Mutations in a nanobody against a DUF2147 domain-containing protein

The nanobody covered a surface of strands and loops, rich in charged side chains, on a DUF2147 domain-containing protein from Sphingomonadales. All structures and binding outcomes described here were computed, and none was measured.

Target sequence: MKRISMAAACALACMGVSQTARAQSGVLGRWLTDDGAGVVKIESCGRTLCGKLVSVRDPKAPDRDINNPDPDKRQRPLVGISILTGLVRDDDGWGDGRVYDPKAGRSYRASISLAEDGRLDVTGCVLFLCRTKHWTRLEEKSG

Starting nanobody: QVQLQESGGGLVQPGGSLRLSCAASGTFSLDSELGWYRQAPGKERELVASIYGDGITYYAESVEGRFTISRDNVKNTLYLQMNSLKPEDTAMYYCRDITRNSWGQGTQVTVSS

Co-folded model of the target and the binder:
Amino acid sequence: MKRISMAAACALACMGVSQTARAQSGVLGRWLTDDGAGVVKIESCGRTLCGKLVSVRDPKAPDRDINNPDPDKRQRPLVGISILTGLVRDDDGWGDGRVYDPKAGRSYRASISLAEDGRLDVTGCVLFLCRTKHWTRLEEKSG
Amino acid sequence: QVQLQESGGGLVQPGGSLRLSCAASGTFSLDSELGWYRQAPGKERELVASIYGDGITYYAESVEGRFTISRDNVKNTLYLQMNSLKPEDTAMYYCRDITRNSWGQGTQVTVSS
């Protein structure tokens, strides 16, 4: 085995990650949540970004927003609720927003950014405690 | 309140193929995500494949490359072409309008030598 791999590896690495992975640059579009339970569509909402739950794939999920702290909102269908709101542009992505977790019935301070591998980093914070989850862009049949 | 009816299940040998169909009593919305789920004995029901009206699809890793989901918006029918079937694909298969949370009754697929 020859040692041509070092030069070829550089070319292959660039080819595998670059323009095709970023054909839809930015954070807009449909994203599968990290647990695979739902699909969130992120779009522009005036000067901010918002994300709505457009599909609830988990067959065990309730049909309604039953854990919402506001009793008047508990009968609304889960499909159509706002998951991400108020995200404003910052240096590395979009921040100062909110993410709503309908399982917990809670909202957290949110930021999002596009990772180099094409996943979406979604960070939710309570006070100084933060967790980052990784959502996957929905794409057409393997290509 | 769309009613869904699956068909096309049956017994097939490993390596064989089946095509599942799901007919709707009404019109599928172009905004709906439609999907096929399966449940093997002792397992939880899992999403196998899904499709939106604009053609964007999803496949579980275990079936990618072997199964193809499609929809016919004129006939209001959802399809699952299953090729290269394996014993692990044995399950009850369910059609679902995921957006509206409507389920069919299921059709059995059994892959056995």

Residues were numbered sequentially along each chain, not by an antibody scheme. The covered surface included the target's Arg30, the stretch from Val54 to Lys60, and the C-terminal tail around Glu139. Each trial was compared with the reference, the best design up to that point, beginning with the starting nanobody.

Trial 1. I98E replaced a CDR3 isoleucine that rested against the target's Arg57. The variant ranked far lower and was dropped. It had no reliable docked position. Glutamate might seem a good partner for arginine, but the binder's Glu33 already paired with Arg57, and a second acid may have been costly to bury.

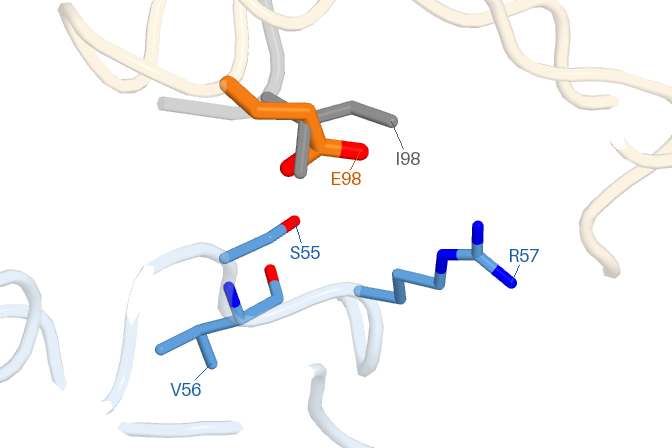
I98E laid onto the earlier pose near target Ser55, Val56 and Arg57, with the old side chain gray, the new one orange and target residues blue. Throughout, dashed lines are the polar contacts of just the one model drawn; some don't hold up in repeat predictions, and the text doesn't count them.

Trial 2. Y52F removed the hydroxyl from a CDR2 tyrosine that lay against the target's Arg30. This design ranked far higher and became the reference. Phe52 touched both Arg30 and Val54, while the binder's Glu33 gained packing on Ser55 and its Thr57 on Lys141. A nonpolar ring tip probably suited the valine better and avoided the cost of stripping water from a hydroxyl.

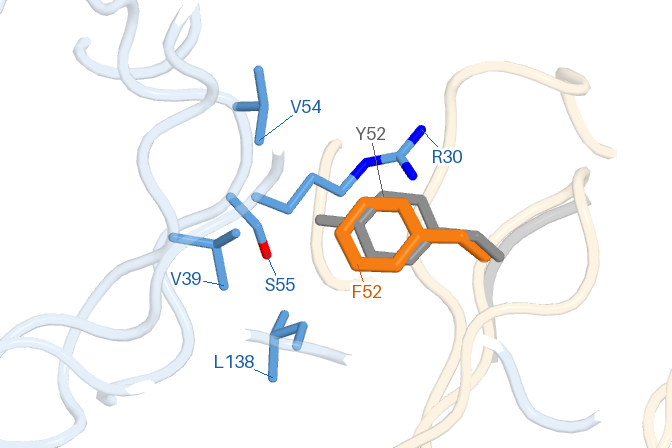
Y52F with target Arg30, Val39, Val54, Ser55 and Leu138.

Trial 3. R96I changed a CDR3 arginine that hydrogen-bonded to the target backbone at Val56 and Arg57. The ranking fell steeply, and Arg96 was kept. No convincing complex emerged. Isoleucine is short and has no side-chain donor, so the loss of those bonds was the likely cause.

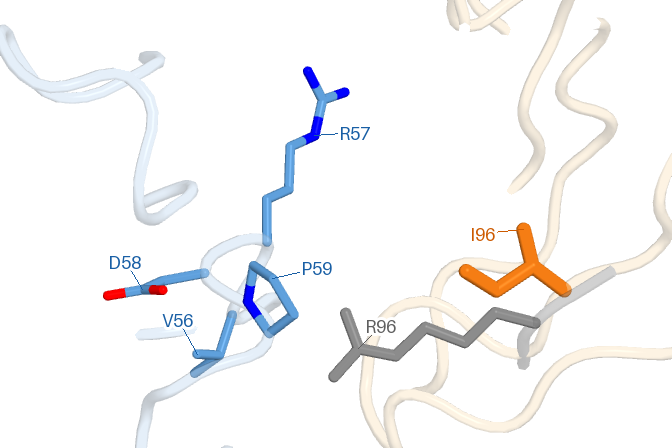
R96I with target Val56, Arg57, Asp58 and Pro59.

Trial 4. S50R+D54T altered two CDR2 residues: Ser50 hydrogen-bonded to the target's Arg57, and Asp54 formed a salt bridge with its Arg30. The pair ranked far below the reference and was discarded. Its placement on the target was uncertain. Arg50 would put a bulky positive group beside Arg57, and Thr54 would give up a charge pair, so either could have been responsible.

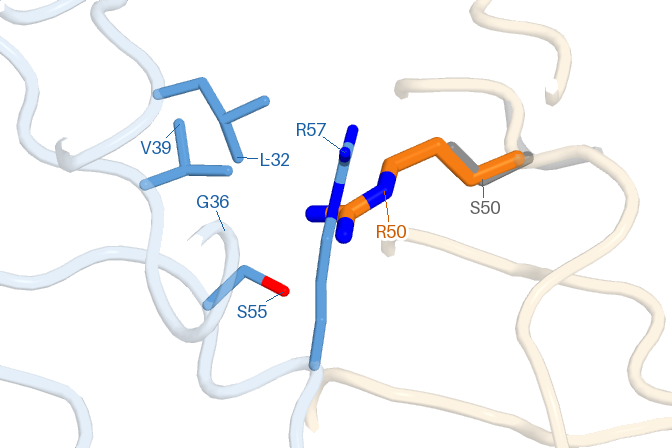
S50R laid onto the earlier pose, with target Val39, Ser55 and Arg57.

Trial 5. D54Y+Y58H replaced the same aspartate, paired with the target's Arg30, and a CDR2 tyrosine lying on its Arg57. The ranking was about level, so the reference stood. Tyr54 found no steady partner, while His58 still lay on Arg57. The binder's Glu33 gained packing on Arg57 and its Phe52 on Leu138, but its Ile56 left Arg30 and its Thr57 left Lys141. These gains and losses may have cancelled.

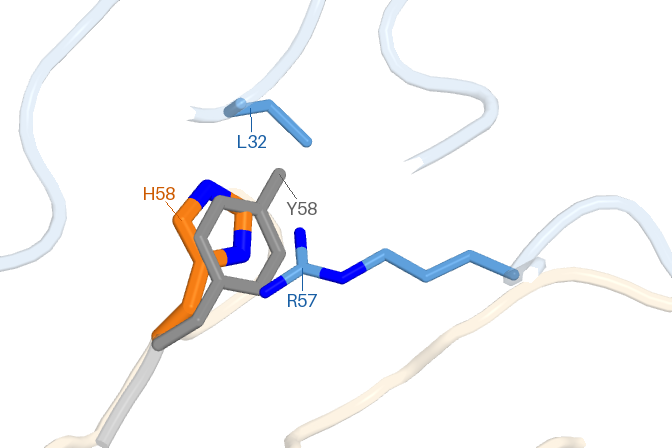
Y58H with target Leu32 and Arg57.

Trial 6. I56M+N101R changed CDR2 Ile56, which touched the target's Arg30, Leu138, Glu139 and Glu140, and CDR3 Asn101, which hydrogen-bonded to its Asp63. The result ranked much lower, and neither mutation was kept. Met56 retained the tail contacts but lost Arg30. Arg101 made a salt bridge with Asp63 and a hydrogen bond to the backbone of Ala61. These seemingly favorable contacts did not explain so large a drop.

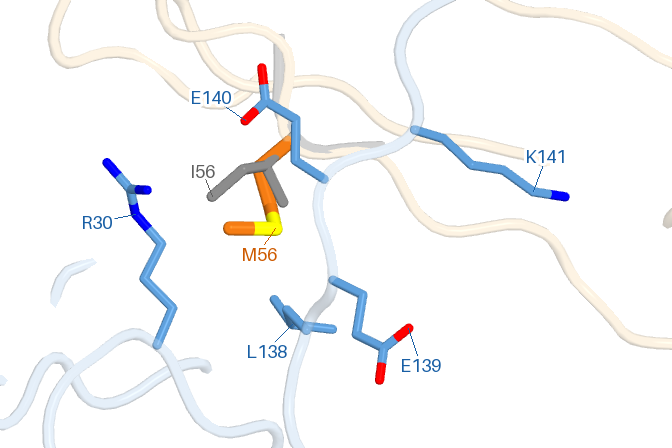
I56M with target Arg30 and Leu138 through Lys141.

Trial 7. F52Y+T99V restored tyrosine where Phe52 touched the target's Arg30 and Val54, and replaced a CDR3 threonine that only grazed its Val54, Ser55 and Val79. Ranking far lower, the variant was set aside. It could not be docked with confidence. Trial 2 suggested that the returning hydroxyl at position 52 was enough to do harm, leaving the effect of Val99 unknown.

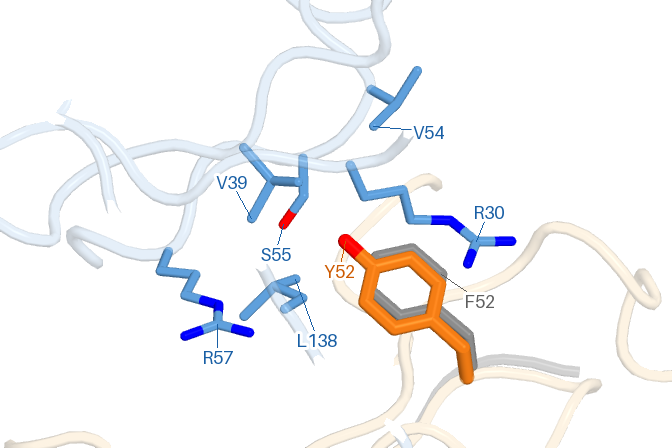
F52Y with target Arg30, Val39, Val54 and Ser55.

Trial 8. I56S+T99S shortened Ile56, which lay against the target's Arg30 and tail, and Thr99, which had only glancing contacts. The design ranked higher and took over as the reference. Ser56 hydrogen-bonded to Arg30, and Ser99 to the backbone of Val54. The binder's Glu33 gained packing on Arg57, while its Thr57 lost Lys141. Small hydroxyl side chains plausibly suited these polar partners, although the two contributions could not be separated.

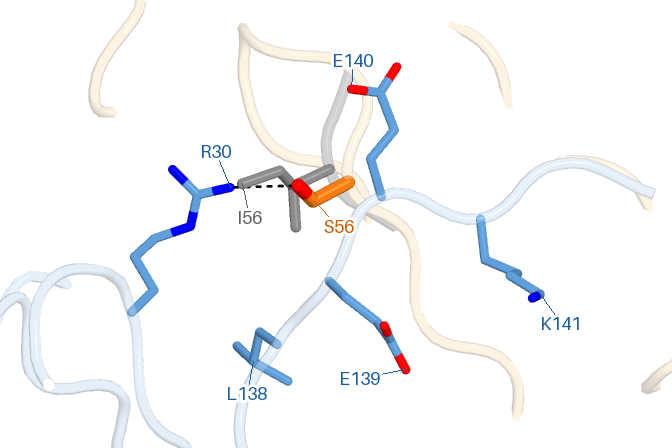
I56S with target Arg30 and Leu138 through Lys141.

Trial 9. F52H exchanged the phenylalanine resting on the target's Arg30 for a smaller, polar ring. It ranked far lower, and Phe52 stayed. The model gave no dependable binding position. As with tyrosine, added polarity probably fitted poorly beside the nearby target valines.

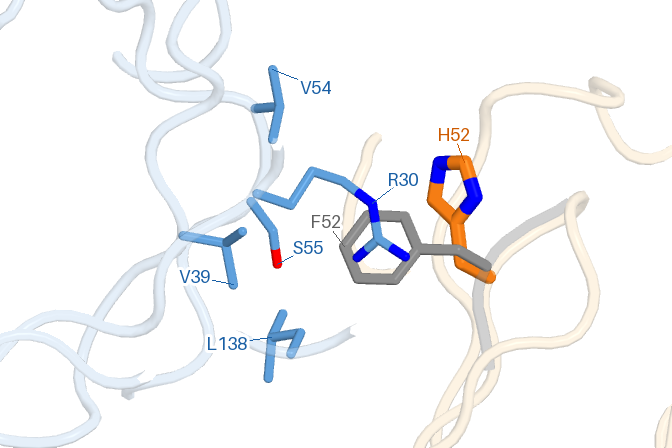
F52H with target Arg30, Val39, Val54 and Ser55.

Trial 10. I98N revisited the CDR3 isoleucine lying on the target's Arg57. The variant ranked above the reference and replaced it. Asn98 formed a hydrogen bond from its own backbone to that of the target's Val56. Because that bond did not involve the side chain, the benefit was probably indirect: a compact, neutral residue may have let CDR3 settle against the strand.

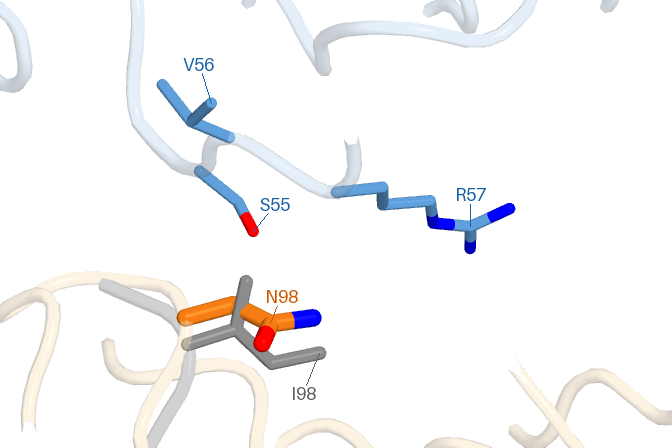
I98N with target Ser55, Val56 and Arg57.

Trial 11. E33L removed a CDR1 glutamate that touched the target's Ser55 and Arg57, hydrogen-bonding to the first and forming a salt bridge with the second. The design ranked much lower and was not pursued. No credible complex was predicted. Leucine could supply bulk but neither polar interaction, which likely left Arg57 without a countercharge.

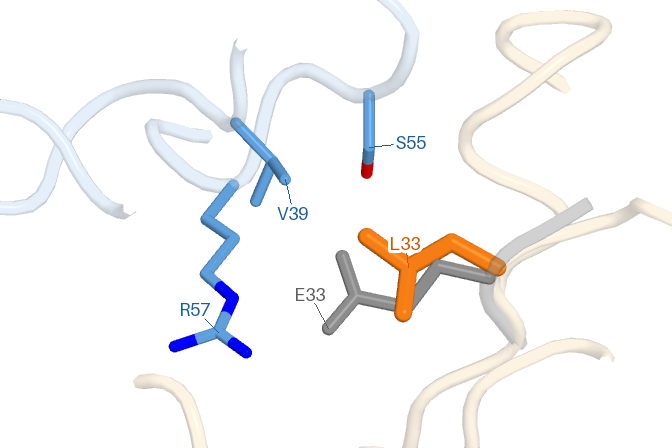
E33L laid onto the earlier pose, with target Val39, Ser55 and Arg57.

Trial 12. F52W+T57S enlarged Phe52, then touching the target's Arg30 and Val39, and trimmed the binder's Thr57, which had no steady target contact. This combination ranked higher and was adopted as the reference. Trp52 spanned Arg30, Val39, Val54 and Ser55, while the binder's Ser57 remained without a partner. The broad, mostly nonpolar indole was the likelier source of the gain, though it was not tested apart from T57S.

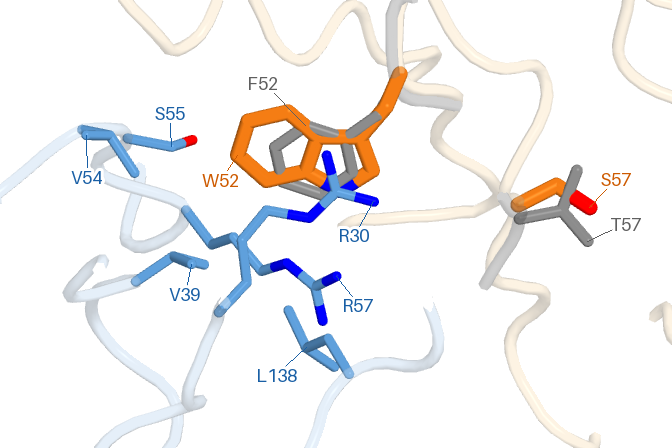
F52W+T57S with target Arg30, Val39, Val54, Ser55 and Arg57.

Trial 13. W52Y replaced the tryptophan that covered the target's Arg30, Val39, Val54 and Ser55. A far lower ranking followed, and Trp52 was retained. Tyr52 reached only Arg30, and the binder's Asn101 lost its packing on Asp63. The smaller, hydroxyl-tipped ring apparently could not cover the valine patch.

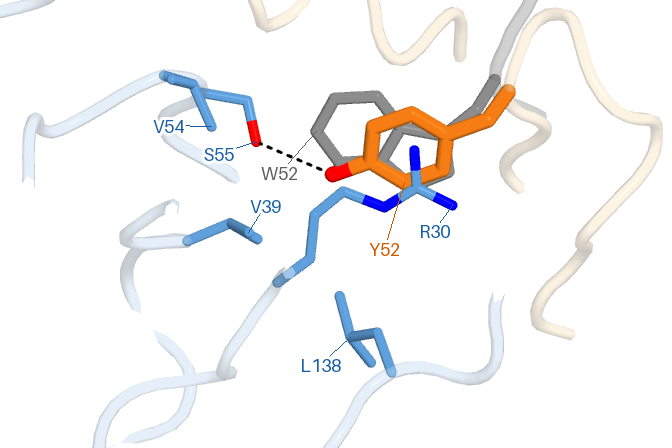
W52Y with target Arg30, Val39, Val54 and Ser55.

Trial 14. G55W added a large side chain to a CDR2 glycine whose backbone hydrogen-bonded to the target's Lys141. The variant ranked lower and was not carried forward. Trp55 lay along Leu138, Glu139 and Glu140, and the binder's Ser57 gained a hydrogen bond to the target's Arg57. However, the binder's Asp54 lost its salt bridge with Arg30 and its contacts with Lys141. The bulk probably rearranged the loop, costing more than the new packing returned.

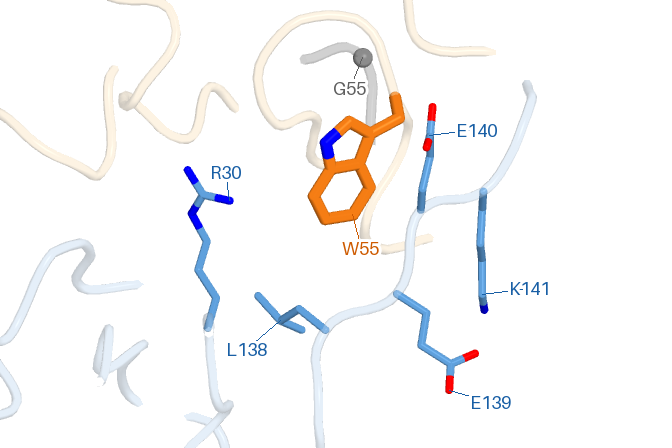
G55W with target Arg30 and Leu138 through Lys141.

Trial 15. D54Y, this time alone, replaced an aspartate that paired with the target's Arg30, touched Lys141 and hydrogen-bonded to its backbone, and sat near the like charge of Glu140. It ranked far lower, leaving the reference unchanged. Tyr54 made no lasting contact, the binder's Gly55 and Ser56 lost their bonds to Lys141, and its Trp52 left Val54. Asp54 seemed by now to support a wider network, which could explain the contrast with trial 5, although Y58H might have compensated there.

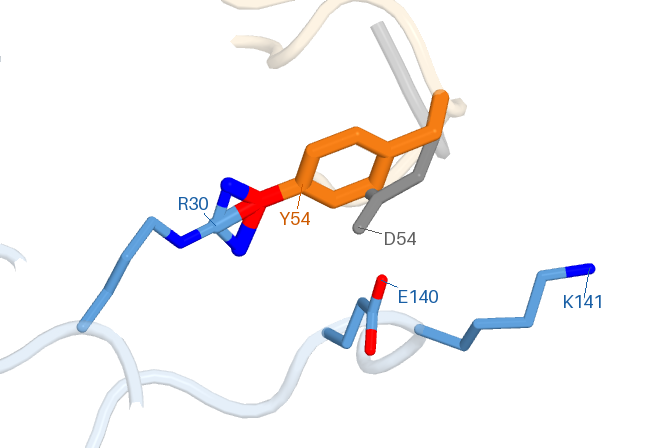
D54Y with target Arg30, Glu140 and Lys141.

Trial 16. N98F replaced the asparagine that lay on the target's Val56 and shared a backbone hydrogen bond with it. The ranking dropped sharply, so Asn98 remained. Phe98 instead touched Ser55 and Arg57, and the binder's Glu33 gained packing on Ser55. The binder's Ser99 lost its bond to Val54, its Tyr58 left Arg57, and its Arg45 left Pro59. The ring probably pushed CDR3 away from the strand.

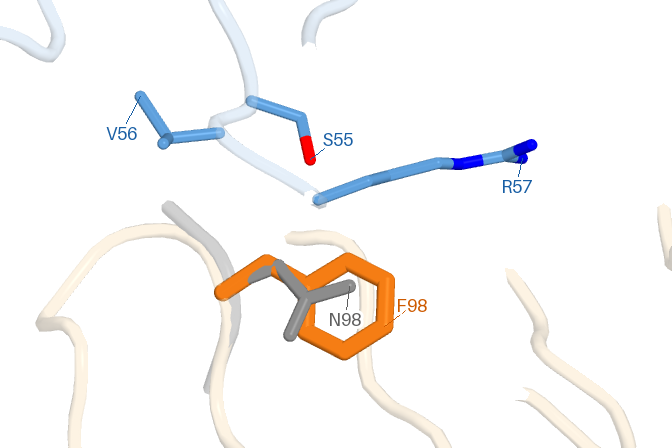
N98F with target Ser55, Val56 and Arg57.

Trial 17. W52Q+D54Y replaced both the tryptophan over the target's valine patch and the aspartate linking its Arg30 and Lys141. The pair ranked far lower and was dropped. Gln52 and Tyr54 only brushed the target. The binder's Asp31 picked up a salt bridge and a hydrogen bond with Arg30, but its Arg45, Ser56 and Asn101 all lost contacts. D54Y alone had caused a large drop, so the share due to glutamine was unresolved.

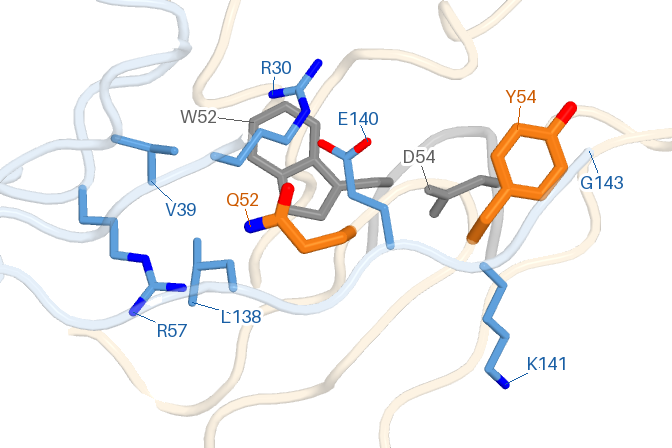
W52Q+D54Y with target Arg30, Val39, Arg57, Leu138 and Lys141.

The best design overall came from trial 12 and carried Y52W+I56S+T57S+I98N+T99S relative to the start. It ranked far higher than the starting nanobody, and its interface was predicted with confidence.

Final nanobody: QVQLQESGGGLVQPGGSLRLSCAASGTFSLDSELGWYRQAPGKERELVASIWGDGSSYYAESVEGRFTISRDNVKNTLYLQMNSLKPEDTAMYYCRDNSRNSWGQGTQVTVSS

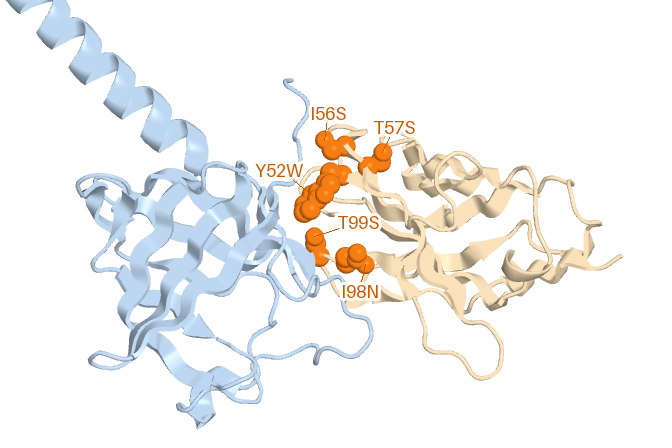
The final complex, with the target pale blue, the binder pale orange and the side chains that differ from the start as orange spheres.

The predictions favored a binder that met the target's two arginines with acids: Glu33 for Arg57, and Asp54 for Arg30. They favored a large, mostly nonpolar ring at position 52, tryptophan or phenylalanine, beside the target's Val39 and Val54. Along the target backbone from Val54 to Arg57, they favored hydrogen bonds from Arg96, a compact neutral Asn98 and Ser99. Near the tail, they favored Gly55 and Ser56, though the two serines at 56 and 99 were only tested together. Framework Tyr37, Glu44, Leu47 and Trp103 also contacted the loop from Arg57 to Lys60 but were never varied.

The predictions disfavored tyrosine or histidine at position 52, bulk at 55, an acid or a large ring at 98, and aliphatic replacements for Glu33 or Arg96. Replacing Asp54 was also disfavored once CDR2 had engaged Lys141. New contacts generally did not improve predicted binding when they displaced established hydrogen bonds and salt bridges.